# Designing a nanobody against an EthD family reductase

The target is a bacterial EthD family reductase: MMKVVFLVKRRGDLTVEEYRQYSTDVHAPMVTGLPGLRRYVVNYSLALDESQAPAYDGLVELWFESAEAFQSAMASDAGQAAVADQANFLDTGQTVMLVVDEVSLLG

The starting nanobody, numbered sequentially along its chain: QVQLQESGGGLVQAGGSLRLSCAASGSNFSIIRMGWYRQAPGKQRELVAVIVKGATYYADSVKGRFTISRDNAKNTVYLQMDSLRPEDTAVYYCNAPVRSSRLRLYWGQGTQVTVSS

Here is the predicted structure of the unmutated complex.
């Protein structure tokens, strides 16, 4: 399993609600079509302190079967469309991608 | 205010073809992507096809049969549907995120496609 995580910032011209609607209803259906994708979870940030906005608007988790599967997915039609679509709802300059080694310490 | 208007639906025999159109109208806007969705009775809305900066995506169920294209001069997207099957029967909606003073998501009213066997 290869896990990829995105820490995302929405475009400055979107409200949180517009970002969530776009991410869930418009963008995500393309992502679910990625070859070799095993699990896809979108986490939307919550404010624990109403005086401060969250540092990021969301955290996206993607599990691929392998690094090869991930690279094939990015080269696919679905992957190219998904990457092209990021500029429509994300601030790509402030959005961070991490490839991670997931370690389960409880459960 | 921007409006999206679908057209081109109808009744067609299995194996036949239809071409759907989605025209955007209004003032002072730009369209950055366009997509087609469909919803059959009692089912959830599903993505059919998208065009973003010339990149295209198709659901597996329509690959090789459907083609999405865009005429930027007319702010219009087309869905050419060939080799239609009864399971393609649905209301087809277009969707576009449209930018004017800010980004907004717009949906059309829908156009019915019915494929008889």
């Amino acid at each position: 399993m290869m896990k990829v995580v995105f820490l995302v910032k929405r475009r400055g011209d979107l409200t949180v609600e517009e970002y969530r609607q776009y991410s869930t209803d418009v963008h995500a259906p393309m992502v679910t079509g990625l070859p070799g994708l095993r699990r896809y979870v979108v986490n939307y940030s919550l404010a624990l302190d109403e005086s401060q906005a969250p540092a990021y608007d969301g955290l996206v988790e993607l599990w691929f079967e392998s690094a090869e599967a991930f690279q094939s997915a990015m080269a696919s039609d679905a992957g190219q469309a998904a990457v092209a679509d990021q500029a429509n709802f994300l601030d790509t300059g402030q959005t961070v991608m991490l490839v991670v080694d997931e370690v389960s310490l409880l459960g | 205010q921007v409006q999206l208007q679908e057209s081109g639906g109808g009744l067609v025999q299995a194996g036949g073809s239809l071409r759907l159109s989605c025209a955007a109208s209004g003032s002072n806007f730009s369209i950055i992507r366009m997509g087609w969705y469909r919803q059959a009775p009692g089912k959830q809305r599903e993505l059919v096809a998208v065009i973003v900066k010339g990149a295209t995506y198709y659901a597996d169920s329509v690959k090789g049969r459907f083609t999405i294209s865009r005429d930027n001069a007319k702010n219009t997207v087309y869905l050419q549907m060939d080799s239609l099957r009864p399971e393609d029967t649905a209301v087809y909606y277009c969707n576009a995120p449209v930018r004017s003073s800010r980004l907004r998501l717009y949906w059309g009213q829908g156009t019915q496609v019915t494929v008889s066997s």

All structures and binding effects described here are computed predictions, and none has been measured.

## L105→D

Would you keep the variant with L105→D in the binder's CDR3, or drop it?

Prediction: Drop it; binding suffers.

The swap replaces a hydrophobic side chain with a short, negatively charged one. Neither the starting design nor the variant can be placed reliably on the target, so there are no contacts to explain the decline. The starting design remains the incumbent, the best design so far.

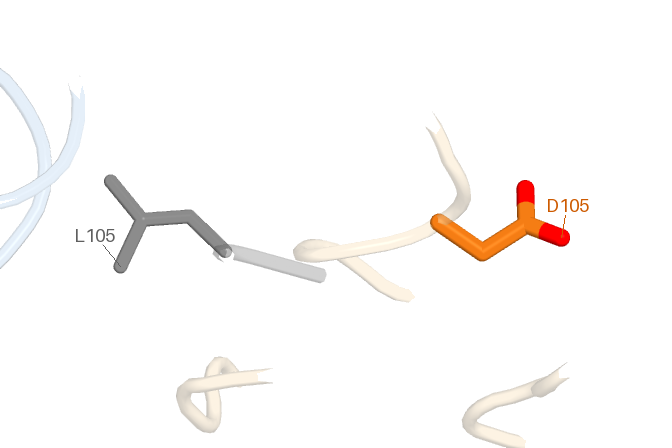
L105→D, with the old binder laid onto the new pose and no target residue close enough to draw; close-ups show old side chains in gray, new ones in orange and target residues in blue. Only one of the repeated predictions is pictured each time, with dashes for its possible hydrogen bonds; the description keeps to bonds found in a majority of the models.

## R33→A

Is binding lost with R33→A in CDR1?

Prediction: Yes, binding declines.

Alanine removes arginine's reach, positive charge and hydrogen-bonding groups. The binder's position is uncertain both before and after, so the loss cannot be traced to a particular contact. R33 stays.

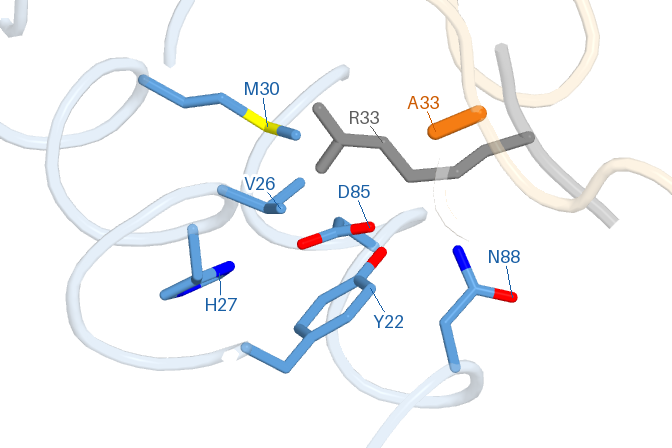
R33→A, with target residues Y22, V26, H27, M30, D85 and N88.

## S101→P and L105→E

Do the CDR3 swaps S101→P and L105→E together leave binding increased, decreased or unchanged?

Prediction: Greatly increased.

The binder now has a credible pose. Its E105 rests against V26 on a target helix, while P101 makes no consistent contact. Proline restricts the backbone and may help shape the loop, and glutamate has one more methylene than the aspartate tried earlier to lay against a valine. Neither swap is tested alone, so the gain belongs to the pair. Both carry forward in the new incumbent.

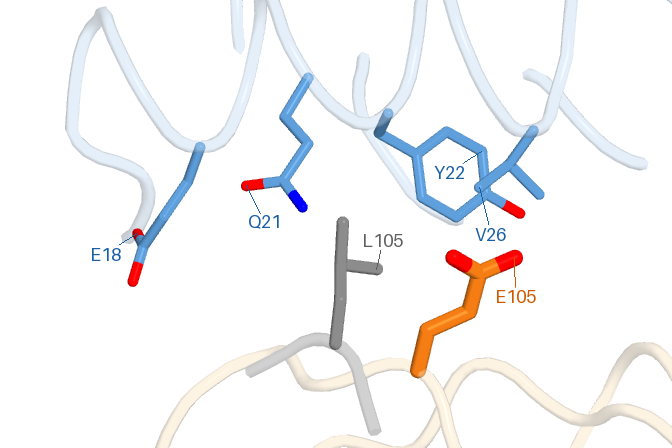
L105→E, with target residues E18, Q21, Y22 and V26.

## V52→I

Should V52→I in CDR2 be considered a gain-of-binding variant?

Prediction: No, it loses a great deal of binding.

The binder's V52 sits against the target's helical A84 and D85. Isoleucine adds just one methylene, yet the variant has no dependable pose. A plausible reading is that valine already fills the space beside this helix. The incumbent keeps V52.

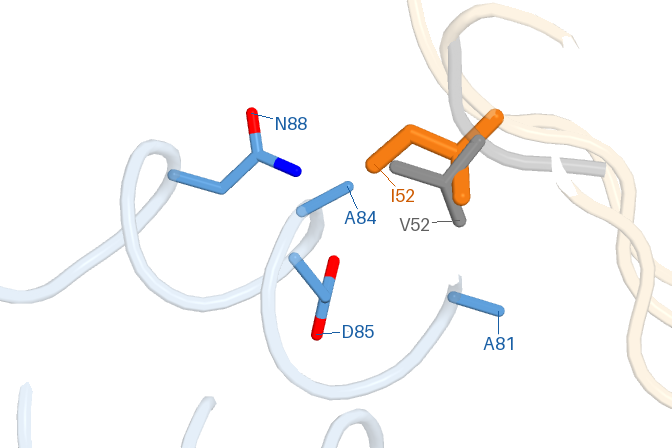
V52→I, with target residues A81, A84, D85 and N88.

## P97→A

Is binding to the target worse or better with P97→A in CDR3?

Prediction: Much worse.

The binder's P97 lies against the target's Y22, a common pairing of a proline ring with an aromatic one. With alanine, the binding arrangement becomes uncertain. Proline may supply both a well-shaped contact and a backbone constraint near the start of CDR3. It is retained.

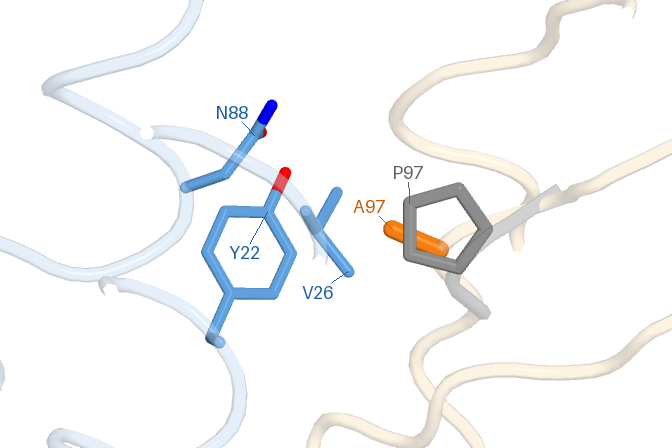
P97→A, with target residues Y22, V26 and N88.

## S30→R

Would you keep the variant with S30→R in CDR1, or drop it?

Prediction: Keep it; binding improves.

Neither serine nor arginine here touches the target consistently, so contacts do not explain the gain. The added positive charge could suit a target with many acidic residues, but that is conjecture. R30 joins P101 and E105 in the incumbent.

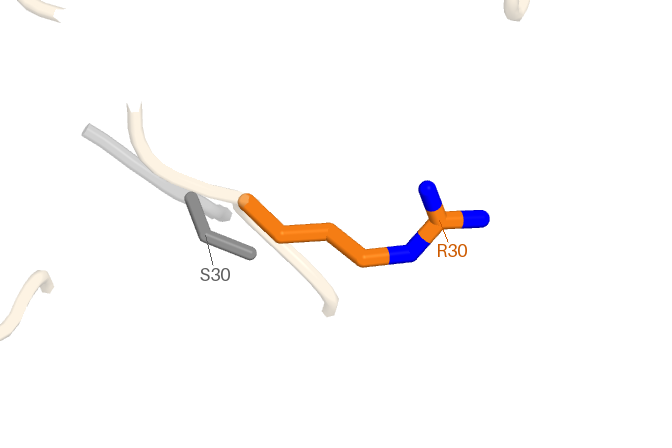
S30→R, with no target residue close enough to draw.

## R99→H

Is binding lost with R99→H in CDR3?

Prediction: No, it's gained.

The binder's R99 lies against D13 in a target loop and forms a salt bridge with it. H99 gives this up and only grazes the target's R11 and N88. Two other contacts also disappear: the binder's V50 leaves the target's M30, and the binder's E105 leaves the target's V26.

These losses do not account for an improvement. Perhaps a compact, mostly neutral histidine is easier to accommodate near the target's positive R11. A salt bridge, in any case, does not guarantee the better design. H99 enters the incumbent.

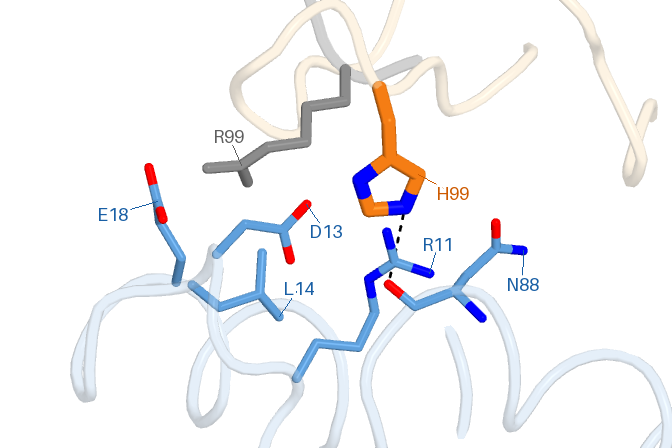
R99→H, with target residues R11, D13, L14, E18 and N88.

## R102→Y

Does R102→Y in CDR3 leave binding increased, decreased or unchanged?

Prediction: Sharply decreased.

The binder's R102 forms a salt bridge with the target's helical E18. Tyrosine can donate a hydrogen bond but has no positive charge, and the variant finds no reliable placement. This charge pair appears to matter more than the one given up at position 99. R102 stays.

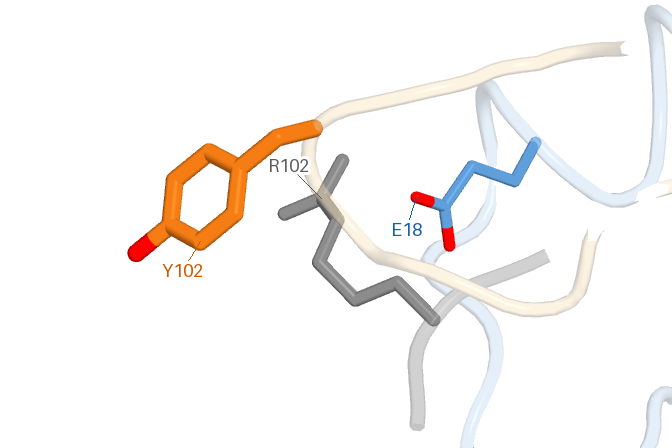
R102→Y, with the variant laid onto the earlier design's pose and target residue E18 drawn.

## R33→Q

Should R33→Q in CDR1 be considered a gain-of-binding variant?

Prediction: No, it loses binding heavily.

In the incumbent, the binder's R33 donates a hydrogen bond to the backbone of the target's V26, lies against V26 and D85, and forms a salt bridge with D85. One side chain thus links two helical stretches of the target.

Glutamine is shorter and uncharged, and with it the pose is no longer trustworthy. Together with the earlier alanine result, this suggests that the site needs arginine's reach and charge. R33 is kept.

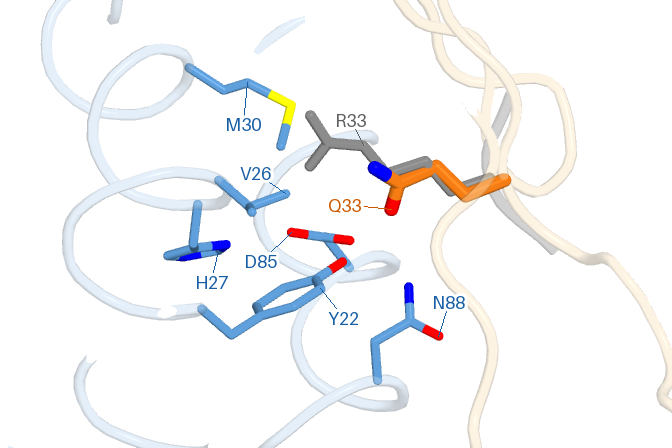
R33→Q, with the variant laid onto the earlier design's pose and target residues Y22, V26, H27, M30, D85 and N88 drawn.

## R33→Q and V52→I

Is binding worse or better with R33→Q in CDR1 and V52→I in CDR2 together?

Prediction: Far worse.

The binder's R33 and V52 both meet the target's D85. R33 also holds the target's V26, while V52 now touches its A81 as well as A84. The double variant cannot be positioned with confidence. R33→Q alone is enough for a large loss, so the share due to isoleucine is unclear, but it offers no rescue. Neither swap is adopted.

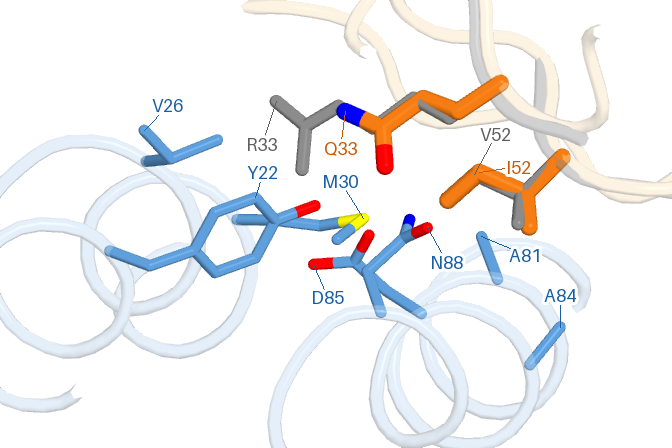
R33→Q and V52→I, with the variant laid onto the earlier design's pose and target residues Y22, V26, M30, A81, A84, D85 and N88 drawn.

## P97→V

Would you keep the variant with P97→V in CDR3, or drop it?

Prediction: Drop it; binding suffers badly.

Valine rests against the target's Y22 just as proline does, so a lost contact is not the explanation. Since alanine also fares poorly, the likely requirement is proline's ring shape or its hold on the backbone, which a nonpolar side chain alone cannot supply. P97 remains.

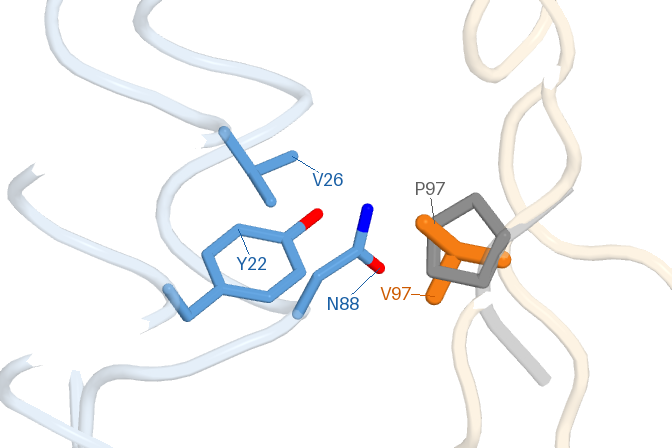
P97→V, with target residues Y22, V26 and N88.

## V52→I on the current incumbent

Is binding lost with V52→I alone, now that the binder carries R30 and H99?

Prediction: Yes, binding declines steeply.

The binder's V52 nestles against the target's A81, A84 and D85, and isoleucine again leaves the pose unresolved. The same result on two incumbents strengthens the inference of a tight fit: small alanines let the target helix come close, leaving little room for extra bulk. Valine stays.

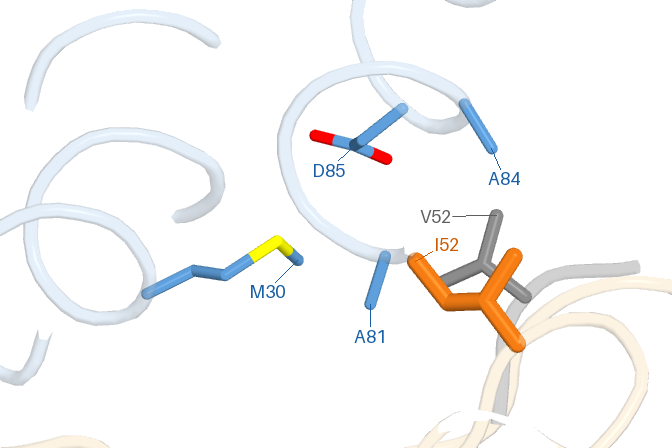
V52→I, with target residues M30, A81, A84 and D85.

## H99→W

Does H99→W in CDR3 leave binding increased, decreased or unchanged?

Prediction: Strongly decreased.

The binder's H99 only brushes the target's R11 and N88. Tryptophan offers more surface, but the variant has no convincing pose. Its broad, rigid rings may fit this polar spot less readily than either a small histidine or a flexible arginine. The incumbent keeps H99.

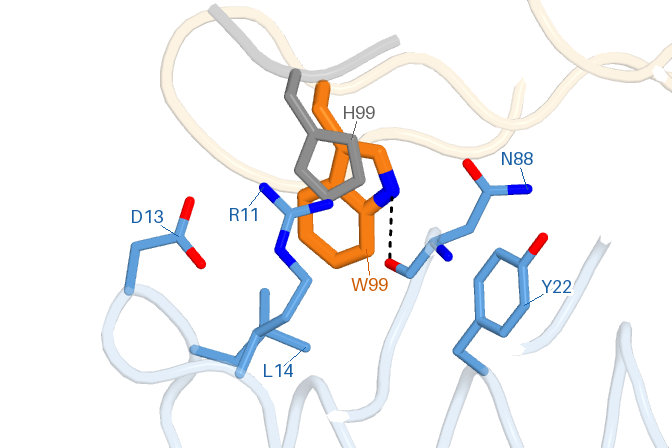
H99→W, with target residues R11, D13, L14, Y22 and N88.

## I32→L

Should I32→L in CDR1 be considered a gain-of-binding variant?

Prediction: No, it loses binding by a wide margin.

The binder's I32 makes only light contact with the target's A84, A87 and N88. Leucine is the same size but branches farther from the backbone, and with it the binder's placement becomes doubtful. Such faint contacts hardly explain so large a loss; isoleucine may instead help shape CDR1 next to R33. I32 is retained.

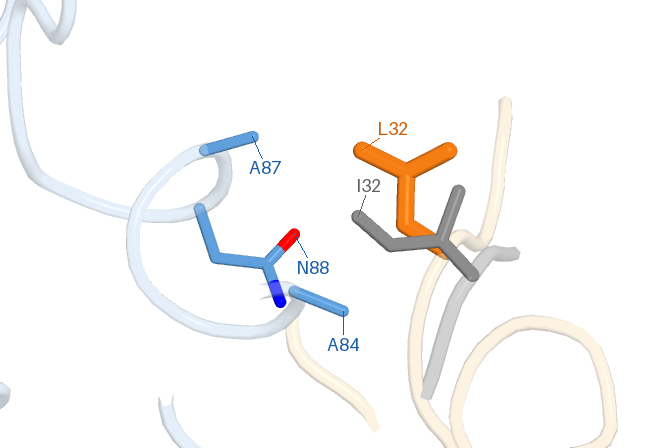
I32→L, with target residues A84, A87 and N88.

## H99→I and P101→I

Is binding worse or better with the CDR3 swaps H99→I and P101→I together?

Prediction: Much worse.

In the incumbent, H99 skims the target's R11 and N88, and P101 just reaches its D13. With two isoleucines, no reliable pose emerges. The pair puts hydrophobic groups by a polar patch and removes a proline's backbone constraint. Either could hurt, and this variant cannot separate them. Both swaps are discarded.

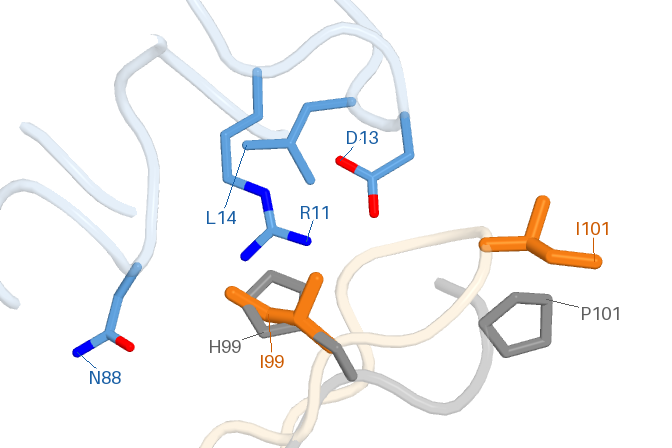
H99→I and P101→I, with target residues R11, D13, L14 and N88.

## L103→N

Would you keep the variant with L103→N in CDR3, or drop it?

Prediction: Drop it; binding suffers severely.

The binder's L103 tucks against the target's L14 and Y22, a hydrophobic patch where a loop meets a helix. Asparagine is similar in shape but polar, and the variant lacks a credible pose. Its amide probably gains too little here to make up for leaving water. L103 stays.

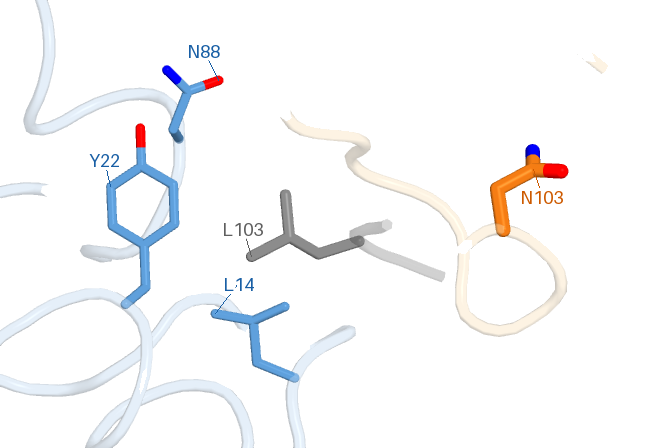
L103→N, with the variant laid onto the earlier design's pose and target residues L14, Y22 and N88 drawn.

## The final design

The best design overall carries S30→R, R99→H, S101→P and L105→E: QVQLQESGGGLVQAGGSLRLSCAASGSNFRIIRMGWYRQAPGKQRELVAVIVKGATYYADSVKGRFTISRDNAKNTVYLQMDSLRPEDTAVYYCNAPVHSPRLREYWGQGTQVTVSS

It is predicted to bind far better than the starting nanobody, and its modelled interface is moderately confident.

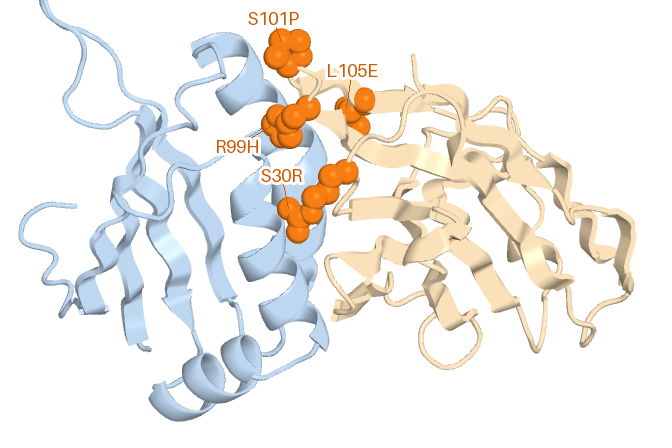
The whole final complex, with the target in pale blue, the binder in pale orange and side chains that differ from the start as orange spheres.

## What does this target want from a binder?

The predictions favor positive charges at two sites: the binder's R33, which reaches the target's D85 and the backbone of V26, and the binder's R102, which pairs with the target's E18. They also favor closely fitted nonpolar side chains: proline at 97 against the target's Y22, leucine at 103 against its L14 and Y22, and valine at 52 against its A81, A84 and D85.

The modelled interface also includes the binder's L47 on the target's P29, K53 on A84, A55 on Q80 and A81, and Y57 on M30, G33 and A78. These binder positions are not varied, so their preferences are unknown.

The predictions support keeping R30, H99 and the P101/E105 pair, although none makes a substantial contact in the final model. They argue against neutral replacements for the arginines at 33 and 102, a polar group at 103, tryptophan at 99, and isoleucines at 99 and 101 together. Even the modest swaps V52→I, I32→L and P97→V are predicted to be costly, which suggests that side-chain shape matters here as much as chemical class.